Substitutions in a nanobody against a bacterial helix-turn-helix transcriptional regulator

The target, a bacterial helix-turn-helix transcriptional regulator: MHHEFDILENFGRRVRELRKEQGYSQETFAAQCGLDRTYVGGIERGERNVSLRNIELIAKTLRITISELMEGIEWGARYD

The starting binder, a nanobody (VHH) of 112 residues: EVQLVESGGGLVQAGGSLRLSCVASGIISSSSTLAWYRQPPGNERDWVATINSDYIGYADSVKGRFTVSRDNAKNTLYLQMNSLEPEDTATYYCWDYRNKIWGQGTLVTVSS

Here is the predicted structure of the unmutated complex.
């Protein structure tokens, strides 16, 4: 049996990867989003169910579309 | 057309309190994302607080001292500032993410 990744874990990993690729610390990224640092940390660890409104703030800071932010996040995706 | 007007700034001693208001001239949705920013003299604008229907959050430097709130019936965003420090001296702005507009700002000066 293969385990499916949780959507919050997949989203959090995606956000962390994009943040690091753009050279943001977690603190500076959070401030740029208009979100507190602890909340962003929880997002990246997959601990928070992020609202669509806050997803928009994240995408704006990363200068990508919400579609691009969600790239590779698929329901039922299987990883070996 | 929406316009934002901040008020309530002034001179205050360290340890004191102020309440800022940001009044919208048009209708702002209760689901809109609104924020407070501040610009210290000679510096860039820094994020202070964000509020929307699903979230309220604060910069680390103000957490526990500042409280953002909104009154949708009055189209007004508030910032309650307690335990003010000289480092809080800045021009404070409200920001409406939907309409992409800033207010004109209100100056807060905190004396030691």
């Amino acid at each position: 049996m293969h385990h499916e990744f949780d959507i919050l874990e997949n989203f959090g990993r995606r956000v962390r990867e994009l943040r690091k690729e753009q050279g943001y610390s977690q603190e500076t990224f959070a401030a740029q989003c208009g979100l507190d640092r602890t909340y962003v940390g929880g997002i990246e660890r997959g601990e928070r169910n992020v609202s669509l409104r806050n997803i928009e703030l994240i995408a704006k800071t990363l200068r990508i579309t919400i579609s691009e932010l969600m790239e590779g996040i698929e329901w039922g995706a299987r990883y070996d | 057309e929406v316009q934002l007007v901040e008020s309530g700034g002034g001179l205050v001693q360290a340890g004191g309190s102020l309440r800022l208001s940001c009044v919208a001239s048009g209708i702002i949705s209760s689901s809109s994302t609104l924020a407070w920013y501040r610009q210290p003299p000679g510096n860039e604008r820094d994020w202070v607080a964000t509020i929307n229907s699903d979230y309220i959050g604060y910069a680390d430097s103000v957490k526990g001292r500042f409280t953002v709130s909104r009154d949708n019936a009055k189209n007004t965003l508030y910032l309650q500032m307690n335990s003010l420090e000289p480092e809080d001296t800045a021009t404070y702005y409200c920001w409406d993410y939907r309409n992409k507009i800033w207010g004109q700002g209100t100056l807060v000066t905190v004396s030691s």

The site spans two stretches of the target. One runs from A31 to Y39 and includes a loop, G34, L35 and D36, that offers backbone groups, a hydrophobic side chain and an acid. The other runs from S51 into a helix bearing R53, N54, E56, L57, K60 and T61. Numbering is sequential along each chain and follows no antibody scheme.

At the start, the binder meets the target loop with framework W47 and with T50 and Y55 of CDR2. Binder S31, N52, S53 and D54 gather around target R53, while binder T33 and Y97 rest against target L57. All structures and binding effects here are computed rather than measured, so they may be mistaken. Each design is made from, and compared with, the best one so far, called the baseline.

Design 1. Introduced into the starting binder, S53Y+Y55L is predicted to impair binding severely. In the baseline's CDR2, S53 hydrogen-bonds to target R53, while Y55 lies against target L35, Y39 and N54 and hydrogen-bonds to both the backbone and side chain of target D36. Leucine has no hydroxyl for those bonds, and tyrosine adds much bulk at 53. The variant has no reliable modelled placement, however, and either substitution could be responsible. Both are dropped.

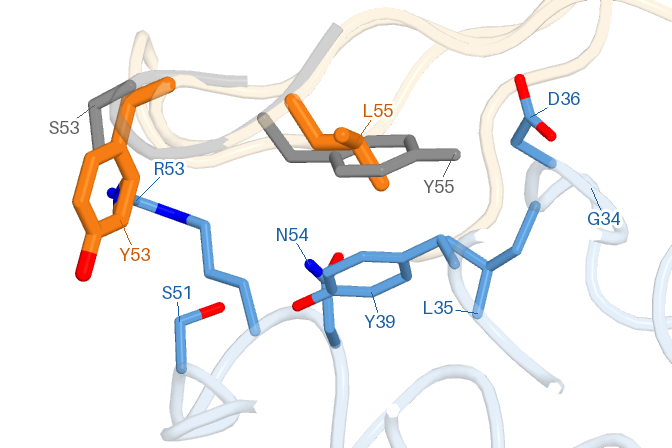
Y55L and S53Y near target L35, D36, Y39 and R53, with old side chains in gray, new ones in orange and target residues in blue. The close-ups each come from a single predicted structure, whose polar contacts are dashed; some don't hold up in repeat predictions, and the text doesn't count them.

Design 2. N52D+Y55N on the binder sends predicted binding far below the baseline. Binder N52, in CDR2, normally touches target R53 and hydrogen-bonds to target N54. Aspartate keeps its shape but cannot donate a hydrogen bond, and asparagine at 55 lacks the ring and reach of tyrosine. Those losses may matter, but no dependable complex emerges to show it. The baseline stays.

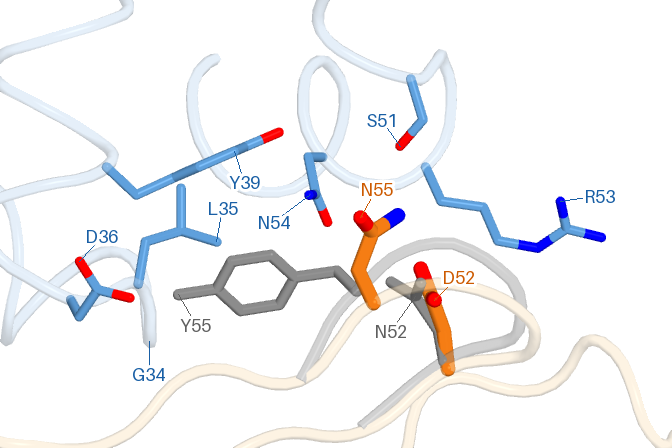
Y55N and N52D, overlaid on the baseline pose, with target D36, Y39, R53 and N54.

Design 3. The pair modelled here is T50I+Y55W, and it appears to weaken binding greatly. Binder T50 hydrogen-bonds to the backbone of target G34, which an isoleucine side chain cannot do. Tryptophan keeps position 55 aromatic, but is larger and lacks the hydroxyl suited to target D36. The binding geometry is too uncertain to assign new contacts, and neither substitution is kept.

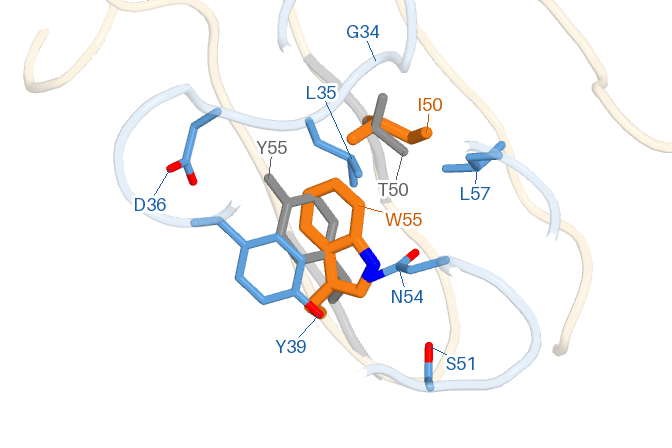
Y55W and T50I, superimposed on the baseline pose, beside target G34, L35, D36 and Y39.

Design 4. By the calculations, S53E+Y97F appears to be about neutral. Binder E53 replaces serine's hydrogen bond to target R53 with a salt bridge. In CDR3, F97 leans on target L57 as the tyrosine did, suggesting that this contact needs no hydroxyl. A salt bridge need not improve on a hydrogen bond, since a charge is costly to pull from water, though the two substitutions could also offset each other. The starting binder remains the baseline.

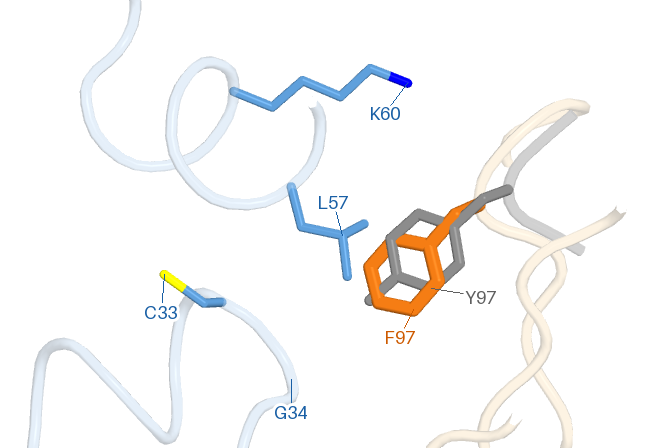
Y97F with target C33, G34, L57 and K60.

Design 5. Swapped into the baseline, T33S+Y55L is expected to reduce binding sharply. Serine removes a methyl group from the CDR1 residue touching target L57, and leucine again removes the ring and hydroxyl facing the target loop. The variant cannot be placed with confidence and is discarded. Every large loss so far includes a replacement of binder Y55, though always alongside another substitution.

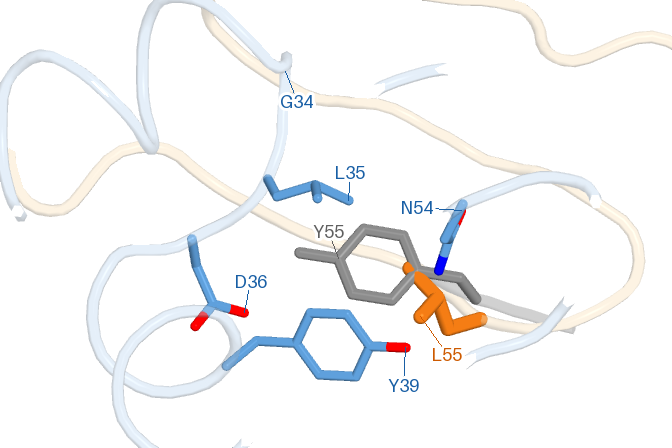
Y55L, laid over the baseline pose, among target L35, D36, Y39 and N54.

Design 6. With Y58A+K100E on the binder, predicted binding rises above the baseline. Binder K100, in CDR3, had no lasting contact with the target, whereas E100 forms a salt bridge with target K60. Position 58, in CDR2, only grazes target D36 as either tyrosine or alanine. Binder W47 also gains a hydrogen bond to the backbone of target G34. Pairing opposite charges is an attractive explanation, but this design cannot separate the two substitutions. Both enter the new baseline.

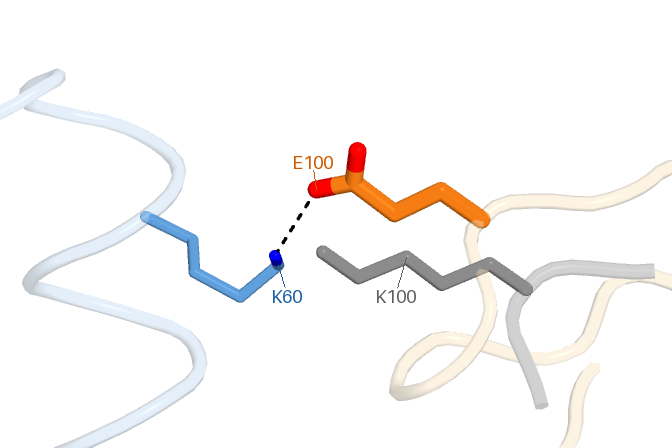
K100E and target K60.

Design 7. Modelled next is S31R+T33L, which appears to impair binding. In CDR1, S31 hydrogen-bonds to target R53 through both its backbone and its side chain. R31 merely lies against that arginine, bringing like charges together. Binder L33 keeps the contact with target L57 and adds target E56, and binder Y37, S53 and Y97 gain hydrogen bonds to the target. The changes at 31 may outweigh these gains, or the leucine may fit poorly. The baseline remains design 6.

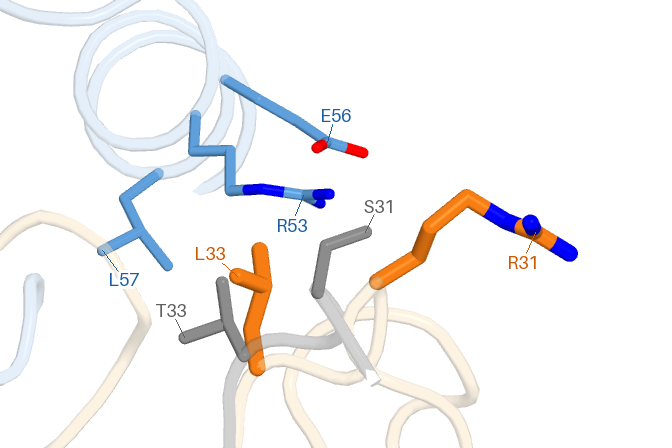
T33L and S31R beside target R53, E56 and L57.

Design 8. In the predictions, S31D+T50H appears to compromise binding heavily. Aspartate might seem a natural partner for target R53, but it replaces a serine already bonded there. Histidine puts a bulky ring where the small binder T50 meets the backbone of target G34. Crowding is plausible, but without a trustworthy structure the cause stays open. Neither is carried forward.

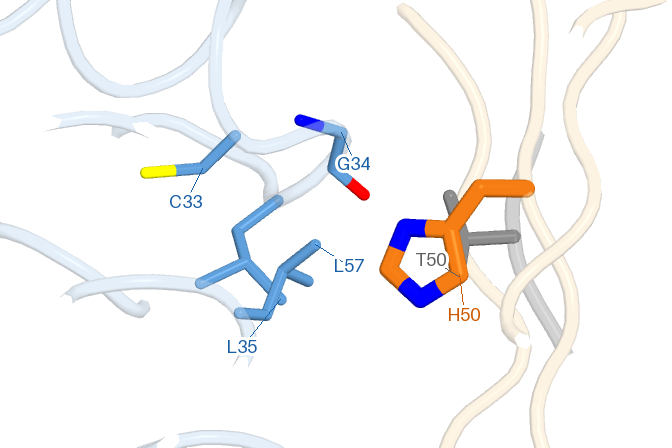
T50H with target C33, G34, L35 and L57.

Design 9. Placed in the baseline, S31I+Y97W boosts predicted binding. Where binder Y97 touched only target L57, W97 spreads across target C33, L57 and K60, and its backbone hydrogen-bonds to K60. Binder I31 gives up serine's side-chain bond to target R53, but keeps the backbone bond and rests against the arginine. The broad indole probably covers more nonpolar surface, including the lysine's carbon chain, although isoleucine may contribute too. Both are kept, making this the baseline.

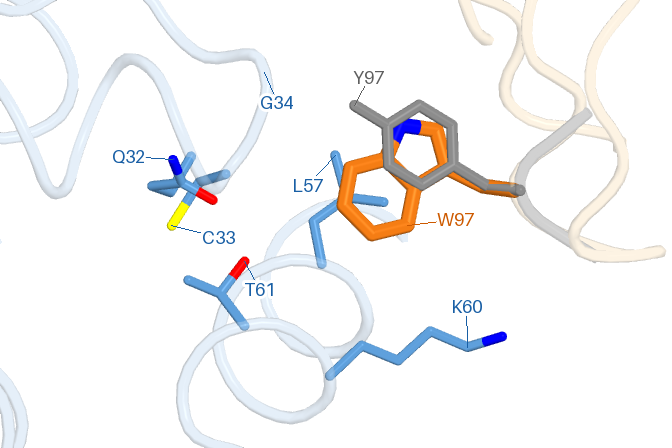
Y97W among target Q32, C33, L57, K60 and T61.

Design 10. Y55T on the binder leaves computed binding far below the baseline. Threonine still touches target Y39 and now hydrogen-bonds to target N54, but the contact with target L35 and the tyrosine's bonds to target D36 are gone. Binder W47 loses its hold on target D36 and its bond to G34, and binder W97 loses target C33. New hydrogen bonds from binder D54 and A58 do not compensate. This lone substitution, which is rejected, suggests that Y55 helps seat the binder on the target loop.

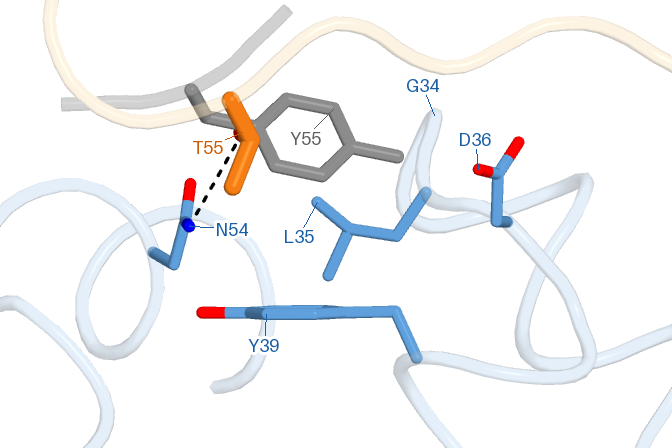
Y55T near target L35, D36, Y39 and N54.

Design 11. Here the modelled substitution is E100K, and it appears to impair binding greatly. Restoring the original lysine turns the salt bridge with target K60 into a close approach of positive charges, and binder W97 loses its backbone bond to K60. This isolates one half of design 6 and supports a real role for the acid, while the effect of Y58A remains unknown. E100 stays.

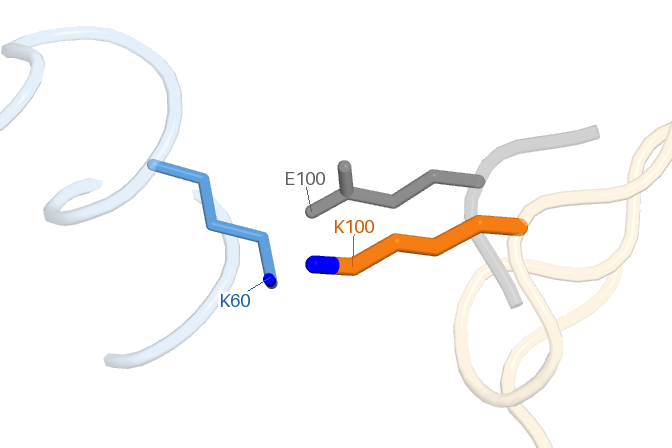
E100K and target K60.

Design 12. As computed, N52F+Y55H appears to undermine binding severely. Phenylalanine cannot reproduce the hydrogen bond from binder N52 to target N54. Histidine is aromatic and polar, but shorter than tyrosine, so it may not reach target D36. No convincing arrangement of the complex is found to check either idea, and the baseline is unchanged.

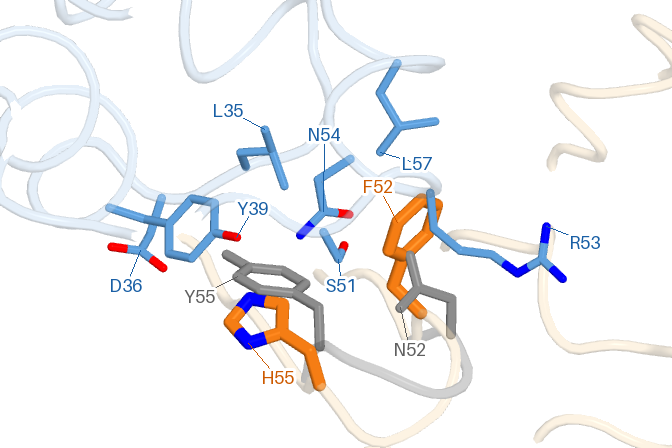
Y55H and N52F, overlaid on the baseline pose, with target D36, Y39, R53 and N54.

Design 13. Swapped into the baseline, W97R is predicted to weaken binding. Arginine forms a salt bridge with target E56 and still touches target K60, but gives up target C33 and L57 and the backbone bond to K60. Binder Y55 also loses contact with target N54. Covering the nonpolar patch seems more valuable here than a new charge pair, so W97 is retained.

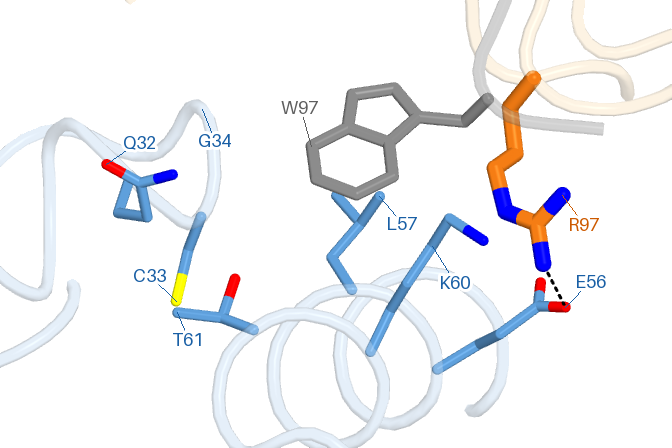
W97R beside target C33, E56, L57 and K60.

Design 14. With D54Y+G57A on the binder, expected binding drops steeply. In this baseline, binder D54 rests on target S51 without its initial salt bridge to target R53, and tyrosine touches both. Binder position 57, also in CDR2, scarcely meets target D36 before or after. Elsewhere, binder Y55 loses its bond to the side chain of target D36, and framework D60 loses a salt bridge with target R37. Aspartate and glycine often support tight turns, so either substitution may disturb CDR2 around Y55. Both are dropped.

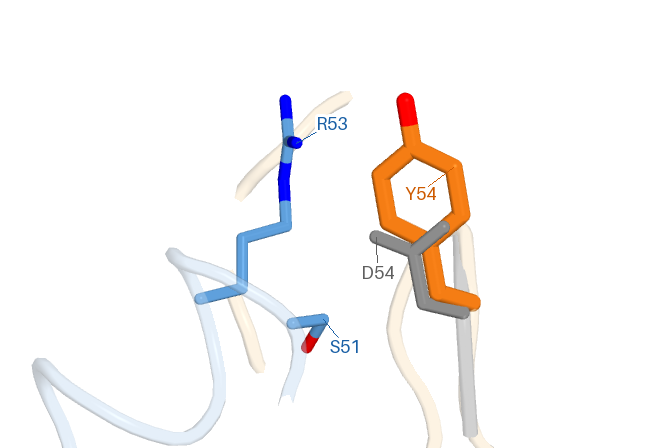
D54Y with target S51 and R53.

Design 15. This model carries Y55W alone, which appears to weaken binding greatly. Tryptophan still covers target L35 and Y39, but loses target N54 and the hydrogen bonds to target D36. The salt bridge from binder D60 to target R37 and the bond from binder W97 to target K60 also disappear. An aromatic ring seems insufficient without a well-placed hydroxyl, which fits every replacement tried at 55. The tyrosine stays.

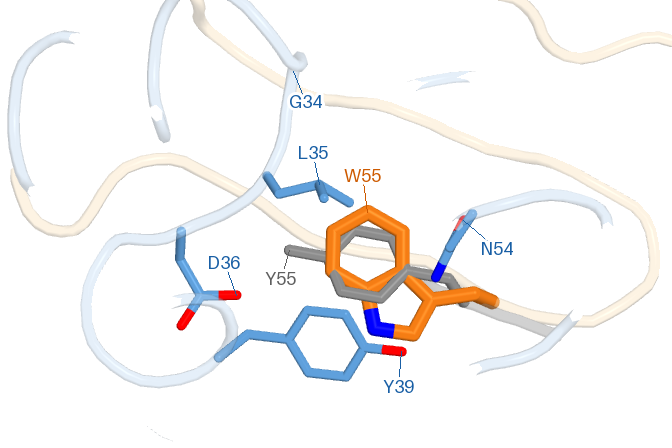
Y55W among target G34, L35, D36, Y39 and N54.

Design 16. By the calculations, I31E+D54L appears to compromise binding badly. Binder E31 keeps the backbone bond to target R53, but loses isoleucine's side-chain contact and forms no salt bridge. Binder L54 touches target S51 as aspartate did. These modest contact changes do not explain so large a loss. The baseline is still design 9.

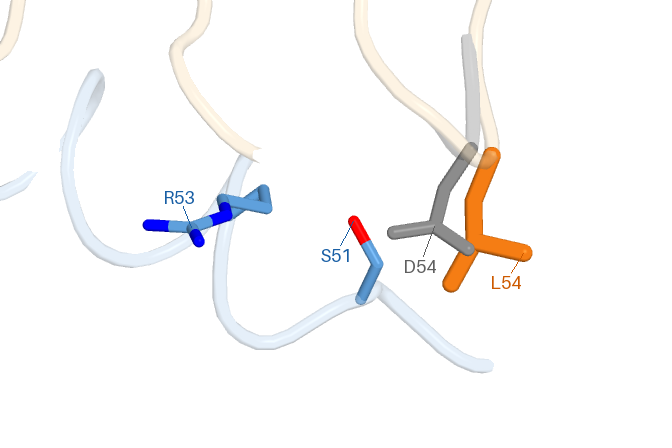
D54L near target S51 and R53.

Design 17. Introduced into the baseline, R98G improves predicted binding. In CDR3, R98 only brushes target K60, whereas G98 hydrogen-bonds to it through the backbone. Binder E100 now also lies against that lysine, although binder Y55 loses contact with target N54. Removing a positive charge near target K60 may help, as may the flexibility glycine gives CDR3. The substitution is kept.

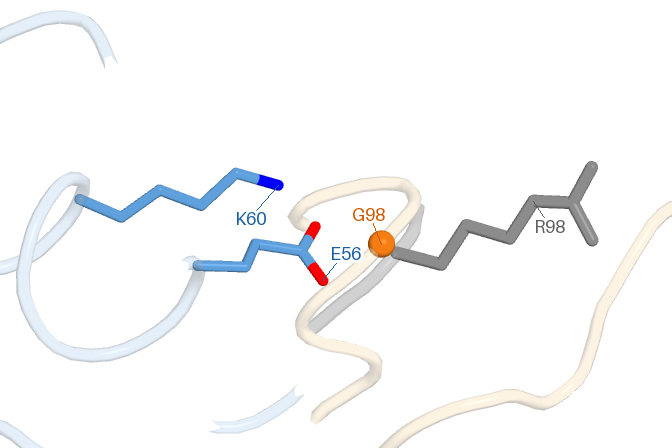
R98G with target E56 and K60.

The best design overall is design 17, which carries S31I+Y58A+Y97W+R98G+K100E. It is predicted to bind far better than the starting nanobody, with moderate confidence in its modelled interface.

Its sequence: EVQLVESGGGLVQAGGSLRLSCVASGIISSISTLAWYRQPPGNERDWVATINSDYIGAADSVKGRFTVSRDNAKNTLYLQMNSLEPEDTATYYCWDWGNEIWGQGTLVTVSS

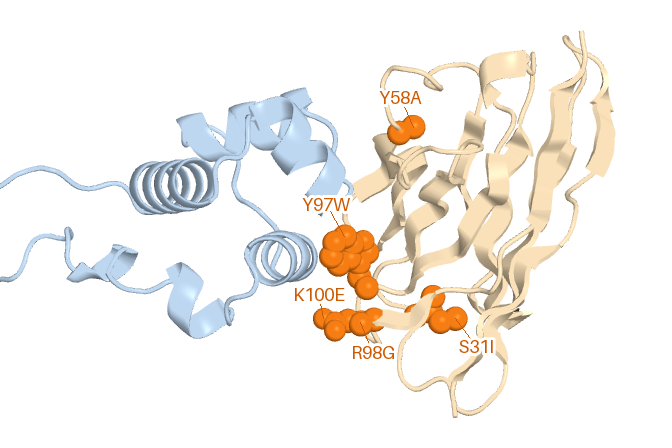
The whole final complex, with the target in pale blue, the binder in pale orange and side chains that differ from the start as orange spheres.

At the target loop, the predictions favor tyrosine at binder position 55, with its ring against target L35 and Y39 and hydrogen bonds to target D36. Binder W47 supplies a broad aromatic surface beside it, and the small, polar T50 bonds to the backbone of target G34. Around target S51, R53 and N54, the favored design keeps the short polar binder residues N52, S53 and D54, though these, like T50, were changed only in pairs. Binder I31 and A58 arrived with other substitutions, and their own value is unproven.

Along the target helix, the predictions favor a CDR3 fitted to target K60: a large aromatic at 97 that also covers target C33 and L57, glycine at 98 for a backbone hydrogen bond, and an acid at 100 for the salt bridge. Binder T33 adds a contact with target L57. The predictions argue against replacing Y55 and against positive side chains at 97, 98 or 100. Less directly, they also disfavor charged residues at binder position 31 and added bulk in the compact parts of CDR2.